Nanobody substitutions against a lipocalin-like protein from Myxococcota

The target, a lipocalin-like domain-containing protein from Myxococcota, possibly a single domain of it: MSRSVAMSASALLACSSGPHAVPPKPPNAELIVGEYERHPPEGETAIRFRADGSVRLAKNRAQLDAEPPLAAGSWKLDGGHLTLTYDQGICTERSGDHAGVYTVVISRIGIHFTRIEDSCERRSAINGQTWWRVNPGRPAR

The starting binder, a nanobody of 115 residues: QVQLQESGGGLVQAGGSLRLSCAASGSSVSDSTVTWYRQAPGKQREWVATMFKSGIPAYASSVEGRFTLSRDNAKNTVYLQMNSLKPEDTAVYYCNLNRGGVRYWGQGTQVTVSS

The site on the target comprised the strand residues Lys76, His81, Thr83, Thr85, Asp87, Ala99 to Val101, Ile116 and Glu117, together with the loop residues Arg94 to His98 and Ser119. Residues are numbered sequentially along each chain, without an antibody numbering scheme. Every structure and outcome here came from prediction, and no binding was measured. The starting nanobody could not be placed on the target with confidence. Each mutant was made from the best design so far and compared with it.

1. The first mutant changed isoleucine 56 to phenylalanine in CDR2, where no contacts could yet be assigned. It scored below the starting design, which was kept. Its placement was also uncertain, so there was no structural explanation to offer.

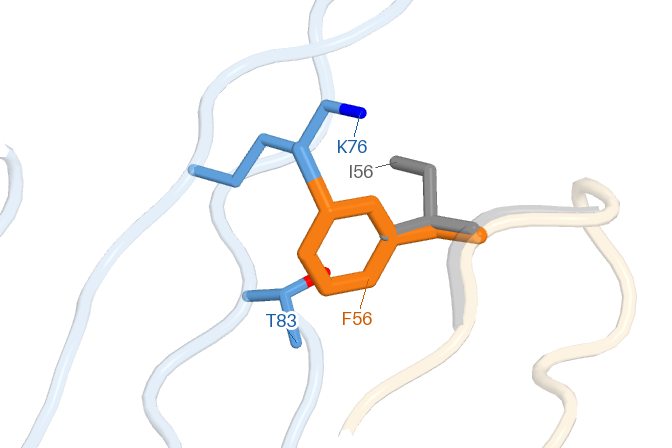
Isoleucine 56 to phenylalanine near target Lys76 and Thr83, with the old binder laid onto the new pose, the old side chain in gray, the new one in orange and target residues in blue. The close-ups each come from a single predicted structure, whose polar contacts are dashed; a bond that most other predictions lack is treated as absent in the text.

2. Nearby in CDR2, the substitution was serine 54 to asparagine, again at a residue with no defined partner. The calculation disfavored it. Exchanging one polar side chain for a larger one still gave no dependable pose, and the starting design stood.

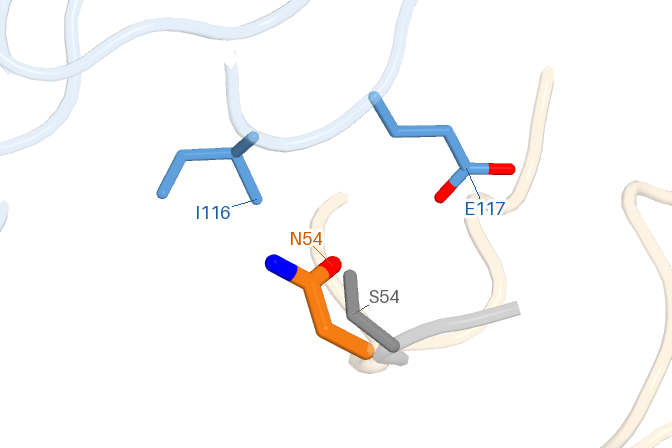
Serine 54 to asparagine, shown with target Ile116 and Glu117.

3. In CDR1, threonine 33 to serine removed a methyl group from a residue whose contacts were likewise unknown. This mutant scored above the start and became the best design so far. The nanobody now had a credible pose, with its Ser33 just grazing target Glu117. That contact seemed too light to explain the gain, and the smaller side chain may simply have let the neighboring loops settle against the target.

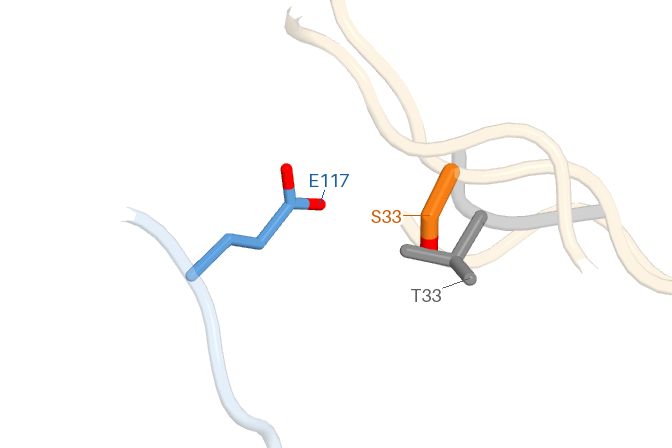
Threonine 33 to serine, beside target Glu117.

4. The binder's Ile56 lay against target His81 and Val101, and the next substitution was isoleucine 56 to glutamine. By the model, the mutant was far less likely to bind, and it was dropped. It could no longer be placed reliably. A flexible, polar amide was probably a poor replacement for a branched hydrocarbon between a histidine ring and a valine.

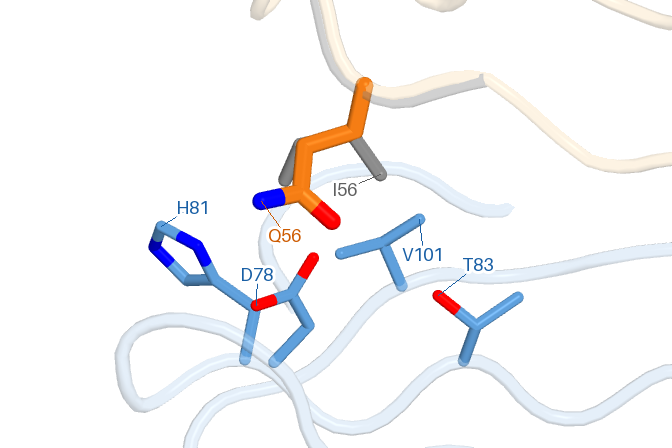
Isoleucine 56 to glutamine, overlaid on the earlier pose with target Asp78, His81, Thr83 and Val101.

5. Phenylalanine 52 to asparagine replaced a CDR2 ring that covered target Ala99, Gly100, Val101 and Glu117. The change was computed to be unfavorable and was not kept. The pose became uncertain. Alanine and glycine leave a shallow surface that suits a flat ring, and asparagine was presumably too small and polar to cover it.

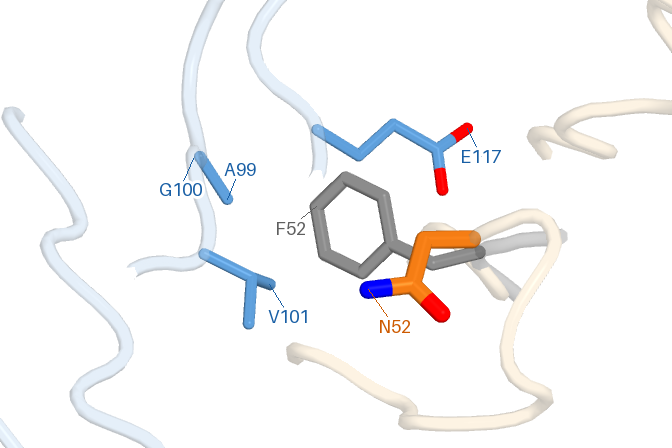
Phenylalanine 52 to asparagine, overlaid on the earlier pose with target Ala99, Gly100, Val101 and Glu117.

6. The binder's Ser54 made only a glancing contact with target Glu117 when serine 54 to leucine was tried. The calculation strongly favored this mutant, which joined Leu54 to Ser33 in the best design so far. The leucine rested against target His81. It likely extended the nonpolar surface formed by the binder's Phe52 and Ile56, something neither serine nor asparagine could do well.

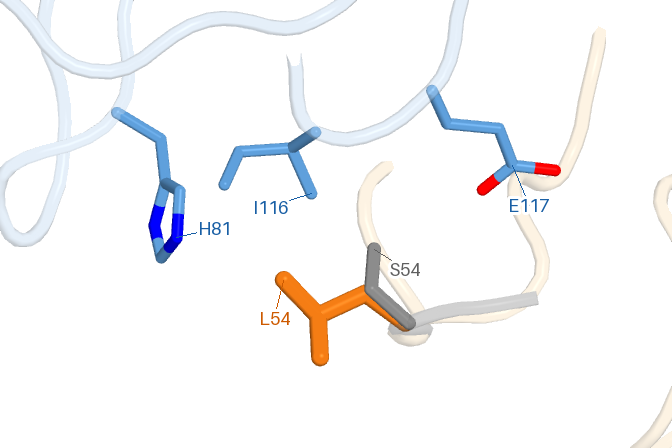
Serine 54 to leucine, with target His81, Ile116 and Glu117.

7. Proline 57 to lysine altered a CDR2 residue that had no consistent contact with the target. The mutant scored below the best design so far, and the proline stayed. Lysine found no lasting partner either, while the binder's Phe52 lost contact with target Gly100 and its Leu54 with target His81. This suggested that the proline's restricted backbone helped hold those side chains in position.

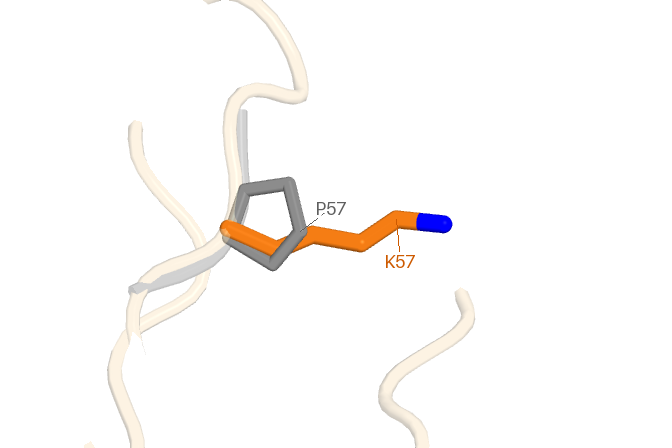
Proline 57 to lysine, with no target residue close enough to be drawn.

8. With phenylalanine 52 to arginine, a long, positive side chain replaced the ring over target Ala99, Gly100, Val101 and Glu117. This was computed to be highly unfavorable and was discarded. No reliable pose remained. Although target Glu117 offered an opposite charge, covering the nonpolar surface beside it appeared to matter more, consistent with the asparagine result here.

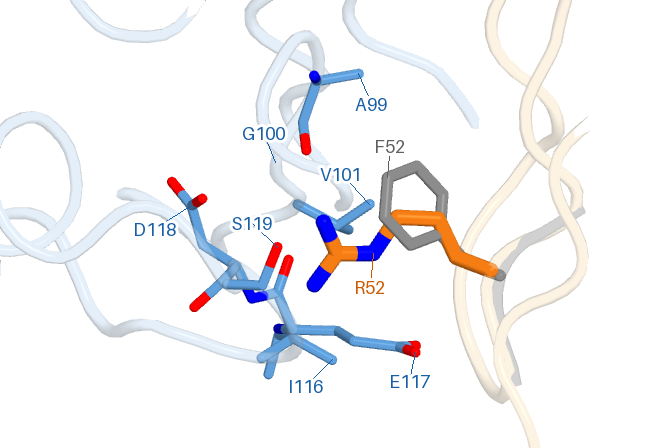
Phenylalanine 52 to arginine, overlaid on the earlier pose with target Ala99 to Val101 and Ile116 to Ser119.

9. Alanine 58 to tyrosine enlarged a CDR2 residue that brushed target Thr83, Thr85 and Ala99. It scored far below the best design so far, so alanine was retained. The model could not settle on a placement. If a methyl group already reached the target's strands, there was probably no room for a phenol ring.

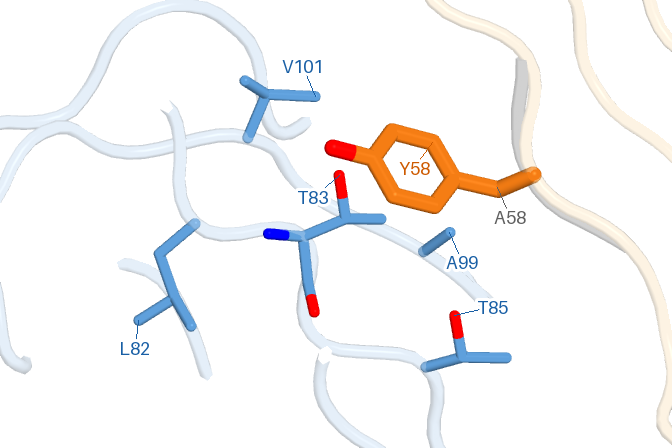
Alanine 58 to tyrosine, overlaid on the earlier pose with target Leu82, Thr83, Thr85, Ala99 and Val101.

10. Next along CDR2 came tyrosine 59 to tryptophan, at a residue in light contact with target Thr85. The model judged this mutant less likely to bind, and it was set aside. Tryptophan skimmed target Lys76 as well as Thr85, without fitting closely against either. These contacts did not explain the decline.

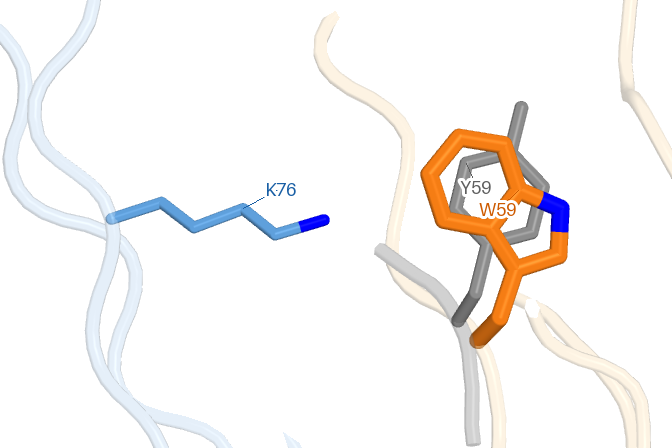
Tyrosine 59 to tryptophan, next to target Lys76.

11. Isoleucine 56 to valine shortened the binder side chain lying against target His81 and Val101 by one carbon. It was strongly disfavored by the calculation, and isoleucine remained. Valine made only faint contact with target His81 and Thr83 and no longer reached Val101. Nonpolar character alone was evidently insufficient, and the position seemed to need isoleucine's length too.

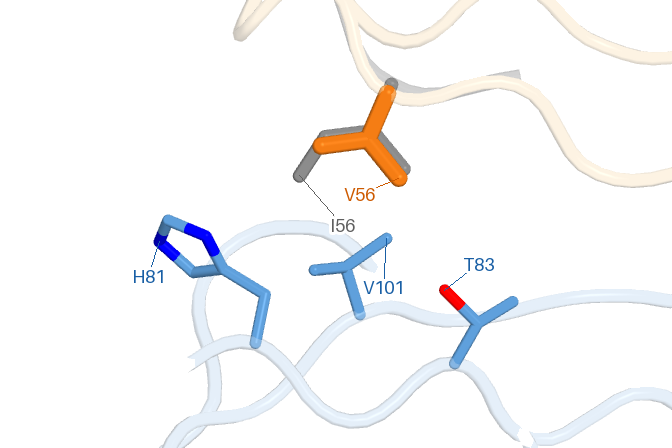
Isoleucine 56 to valine, among target His81, Thr83 and Val101.

12. The binder's Leu54, resting on target His81, was the site of leucine 54 to asparagine. The mutant scored far below the best design so far and was not carried forward. Its pose was unreliable. The two side chains have similar shapes, so polarity was the likely problem, in keeping with the earlier asparagine at this position.

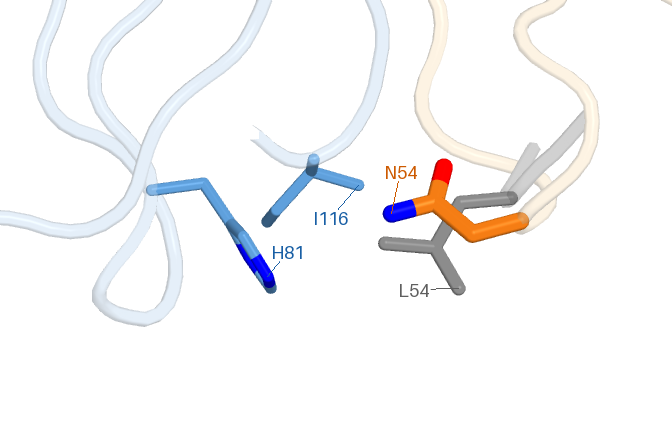
Leucine 54 to asparagine, shown with target His81 and Ile116.

13. Leucine 54 to tryptophan put a large aromatic group at the same contact with target His81. The calculation found this very unfavorable, and leucine was kept. Again the nanobody could not be placed with confidence. The rigid indole may have been too bulky, which, with the serine and asparagine results, pointed to a preference for a medium-sized aliphatic side chain.

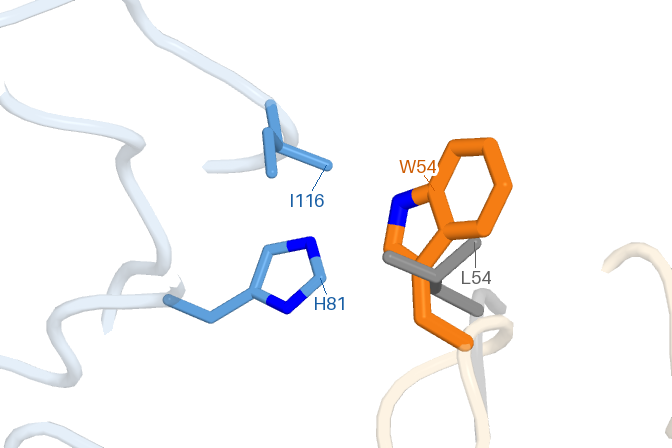
Leucine 54 to tryptophan, alongside target His81 and Ile116.

14. Back in CDR1, serine 33 to asparagine lengthened the residue that grazed target Glu117. By the model, binding became much less likely, and serine stayed. Asparagine formed a hydrogen bond to target Glu117, but the backbone hydrogen bond between the binder's Lys53 and that same glutamate disappeared. The new bond may have come at the cost of one that mattered more for seating CDR2.

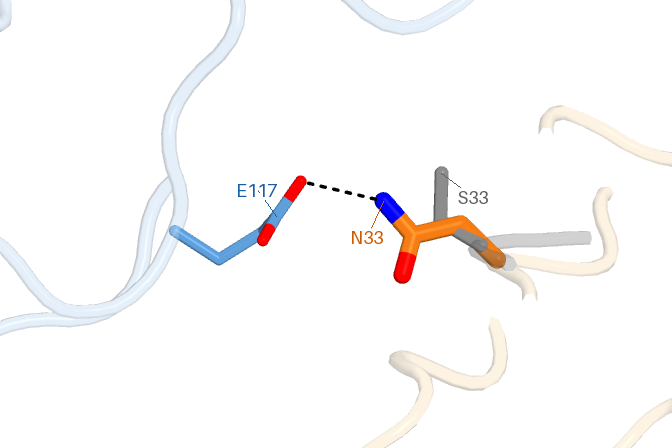
Serine 33 to asparagine, beside target Glu117.

15. In CDR3, asparagine 98 to arginine changed a residue that only just reached target Ser119. The calculation favored the mutant, and Arg98 was carried forward with Ser33 and Leu54 as the best design so far. Arginine made fuller contact with target Ser119, probably because of its greater reach. Positive charge might also suit this acidic neighborhood, although the arginine showed no salt bridge.

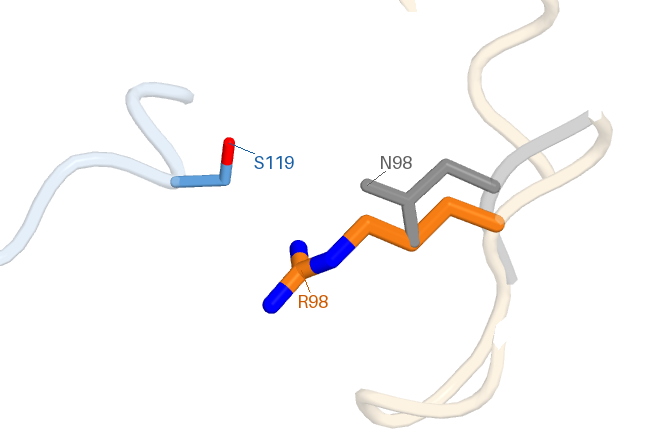
Asparagine 98 to arginine, next to target Ser119.

16. Isoleucine 56 to tryptophan introduced an indole where the binder met target His81 and Val101. This mutant scored far below the best design so far and was dropped. It had no trustworthy pose, plausibly because of crowding. With glutamine and valine also disfavored, as phenylalanine had been in the starting design, the position appeared selective for both shape and nonpolar character.

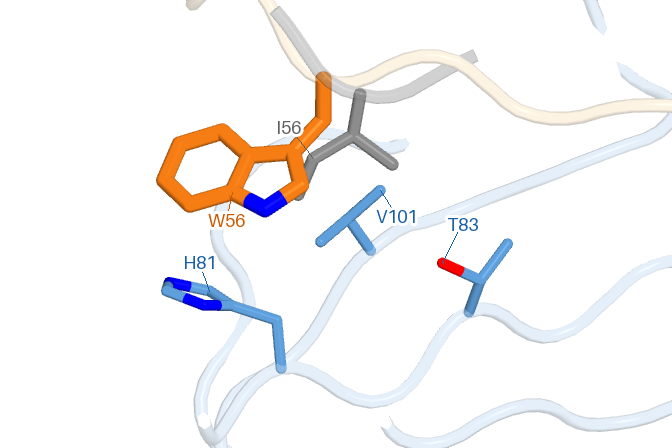
Isoleucine 56 to tryptophan, overlaid on the earlier pose with target His81, Thr83 and Val101.

17. Serine 33 to tyrosine placed a ring at the binder's light contact with target Glu117. The substitution was computed to be strongly unfavorable and was not adopted. The placement became doubtful. Threonine, asparagine and tyrosine had all fared worse than serine, and all are larger, so limited space was the simplest reading.

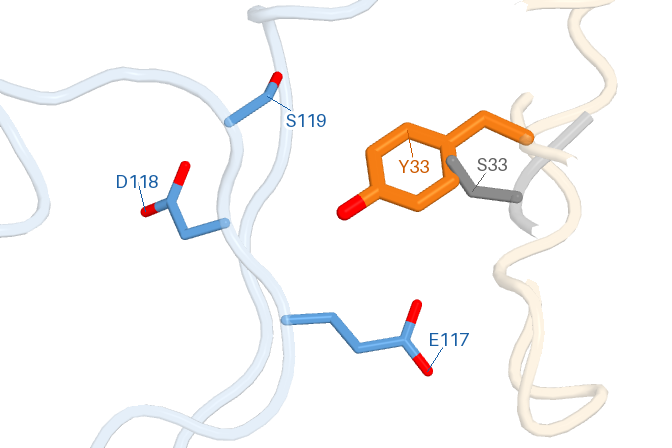
Serine 33 to tyrosine, overlaid on the earlier pose with target Glu117, Asp118 and Ser119.

18. Arginine 103 to leucine replaced a CDR3 residue that formed a salt bridge with target Asp97. The mutant was far less likely to bind, by the model, and arginine was retained. Leucine made no persistent contact, and the hydrogen bond from the binder's Tyr37 to the backbone of target Ser95 was lost as well. The salt bridge probably helped hold this target loop against the nanobody framework.

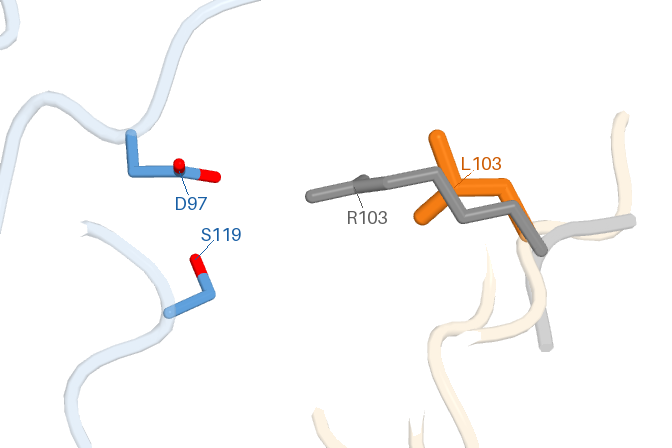
Arginine 103 to leucine, with target Asp97 and Ser119.

The best design overall was mutant 15, which combined threonine 33 to serine, serine 54 to leucine and asparagine 98 to arginine. It scored far above the start, although its predicted interface was only moderately confident.

The final sequence: QVQLQESGGGLVQAGGSLRLSCAASGSSVSDSSVTWYRQAPGKQREWVATMFKLGIPAYASSVEGRFTLSRDNAKNTVYLQMNSLKPEDTAVYYCNLRRGGVRYWGQGTQVTVSS

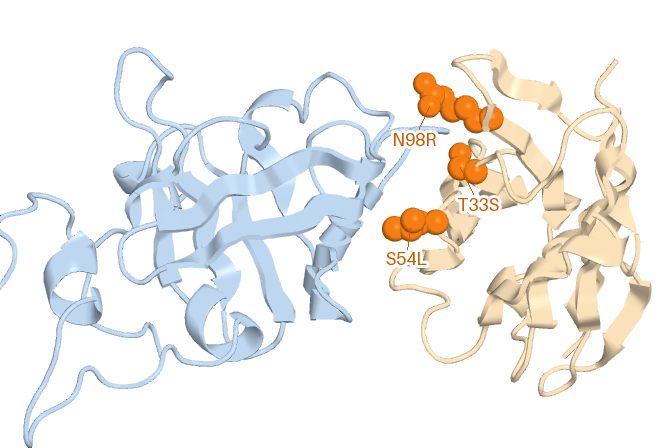
The whole final complex, with the target in pale blue, the binder in pale orange and the side chains that differ from the start as orange spheres.

Against this target, the predictions favored a closely fitted nonpolar CDR2 surface over the strands. In the final model, the binder's aromatic Phe52 covered target Ala99, Gly100, Val101 and Glu117. Its Leu54 met target His81 and Ile116, and its Ile56 met target His81 and Val101, both positions preferring these medium-sized aliphatic side chains. Backbone hydrogen bonds from the binder's Lys53 and Leu54 to target Glu117 accompanied this packing. The calculation also preferred small residues at binder positions 33 and 58, proline at 57 and tyrosine over tryptophan at 59.

Around that core, the predictions favored long, positive side chains in CDR3, with the binder's Arg103 paired with target Asp97 and its Arg98 against target Ser119. The framework contributed too, though its residues were never varied. The binder's Tyr37 hydrogen-bonded to target Asp97 and the Ser95 backbone, its Trp47 lay against target Thr85, His98 and Ala99, and its Glu64 formed a salt bridge with target Lys76.

The changes to avoid, by the model, were polar or charged replacements at binder positions 52, 54 and 56, large rings at 33, 54, 56 and 58, shortening Ile56, and giving up Pro57 or the Arg103 salt bridge. Even a new hydrogen bond was disfavored when it came with the loss of a backbone bond to target Glu117.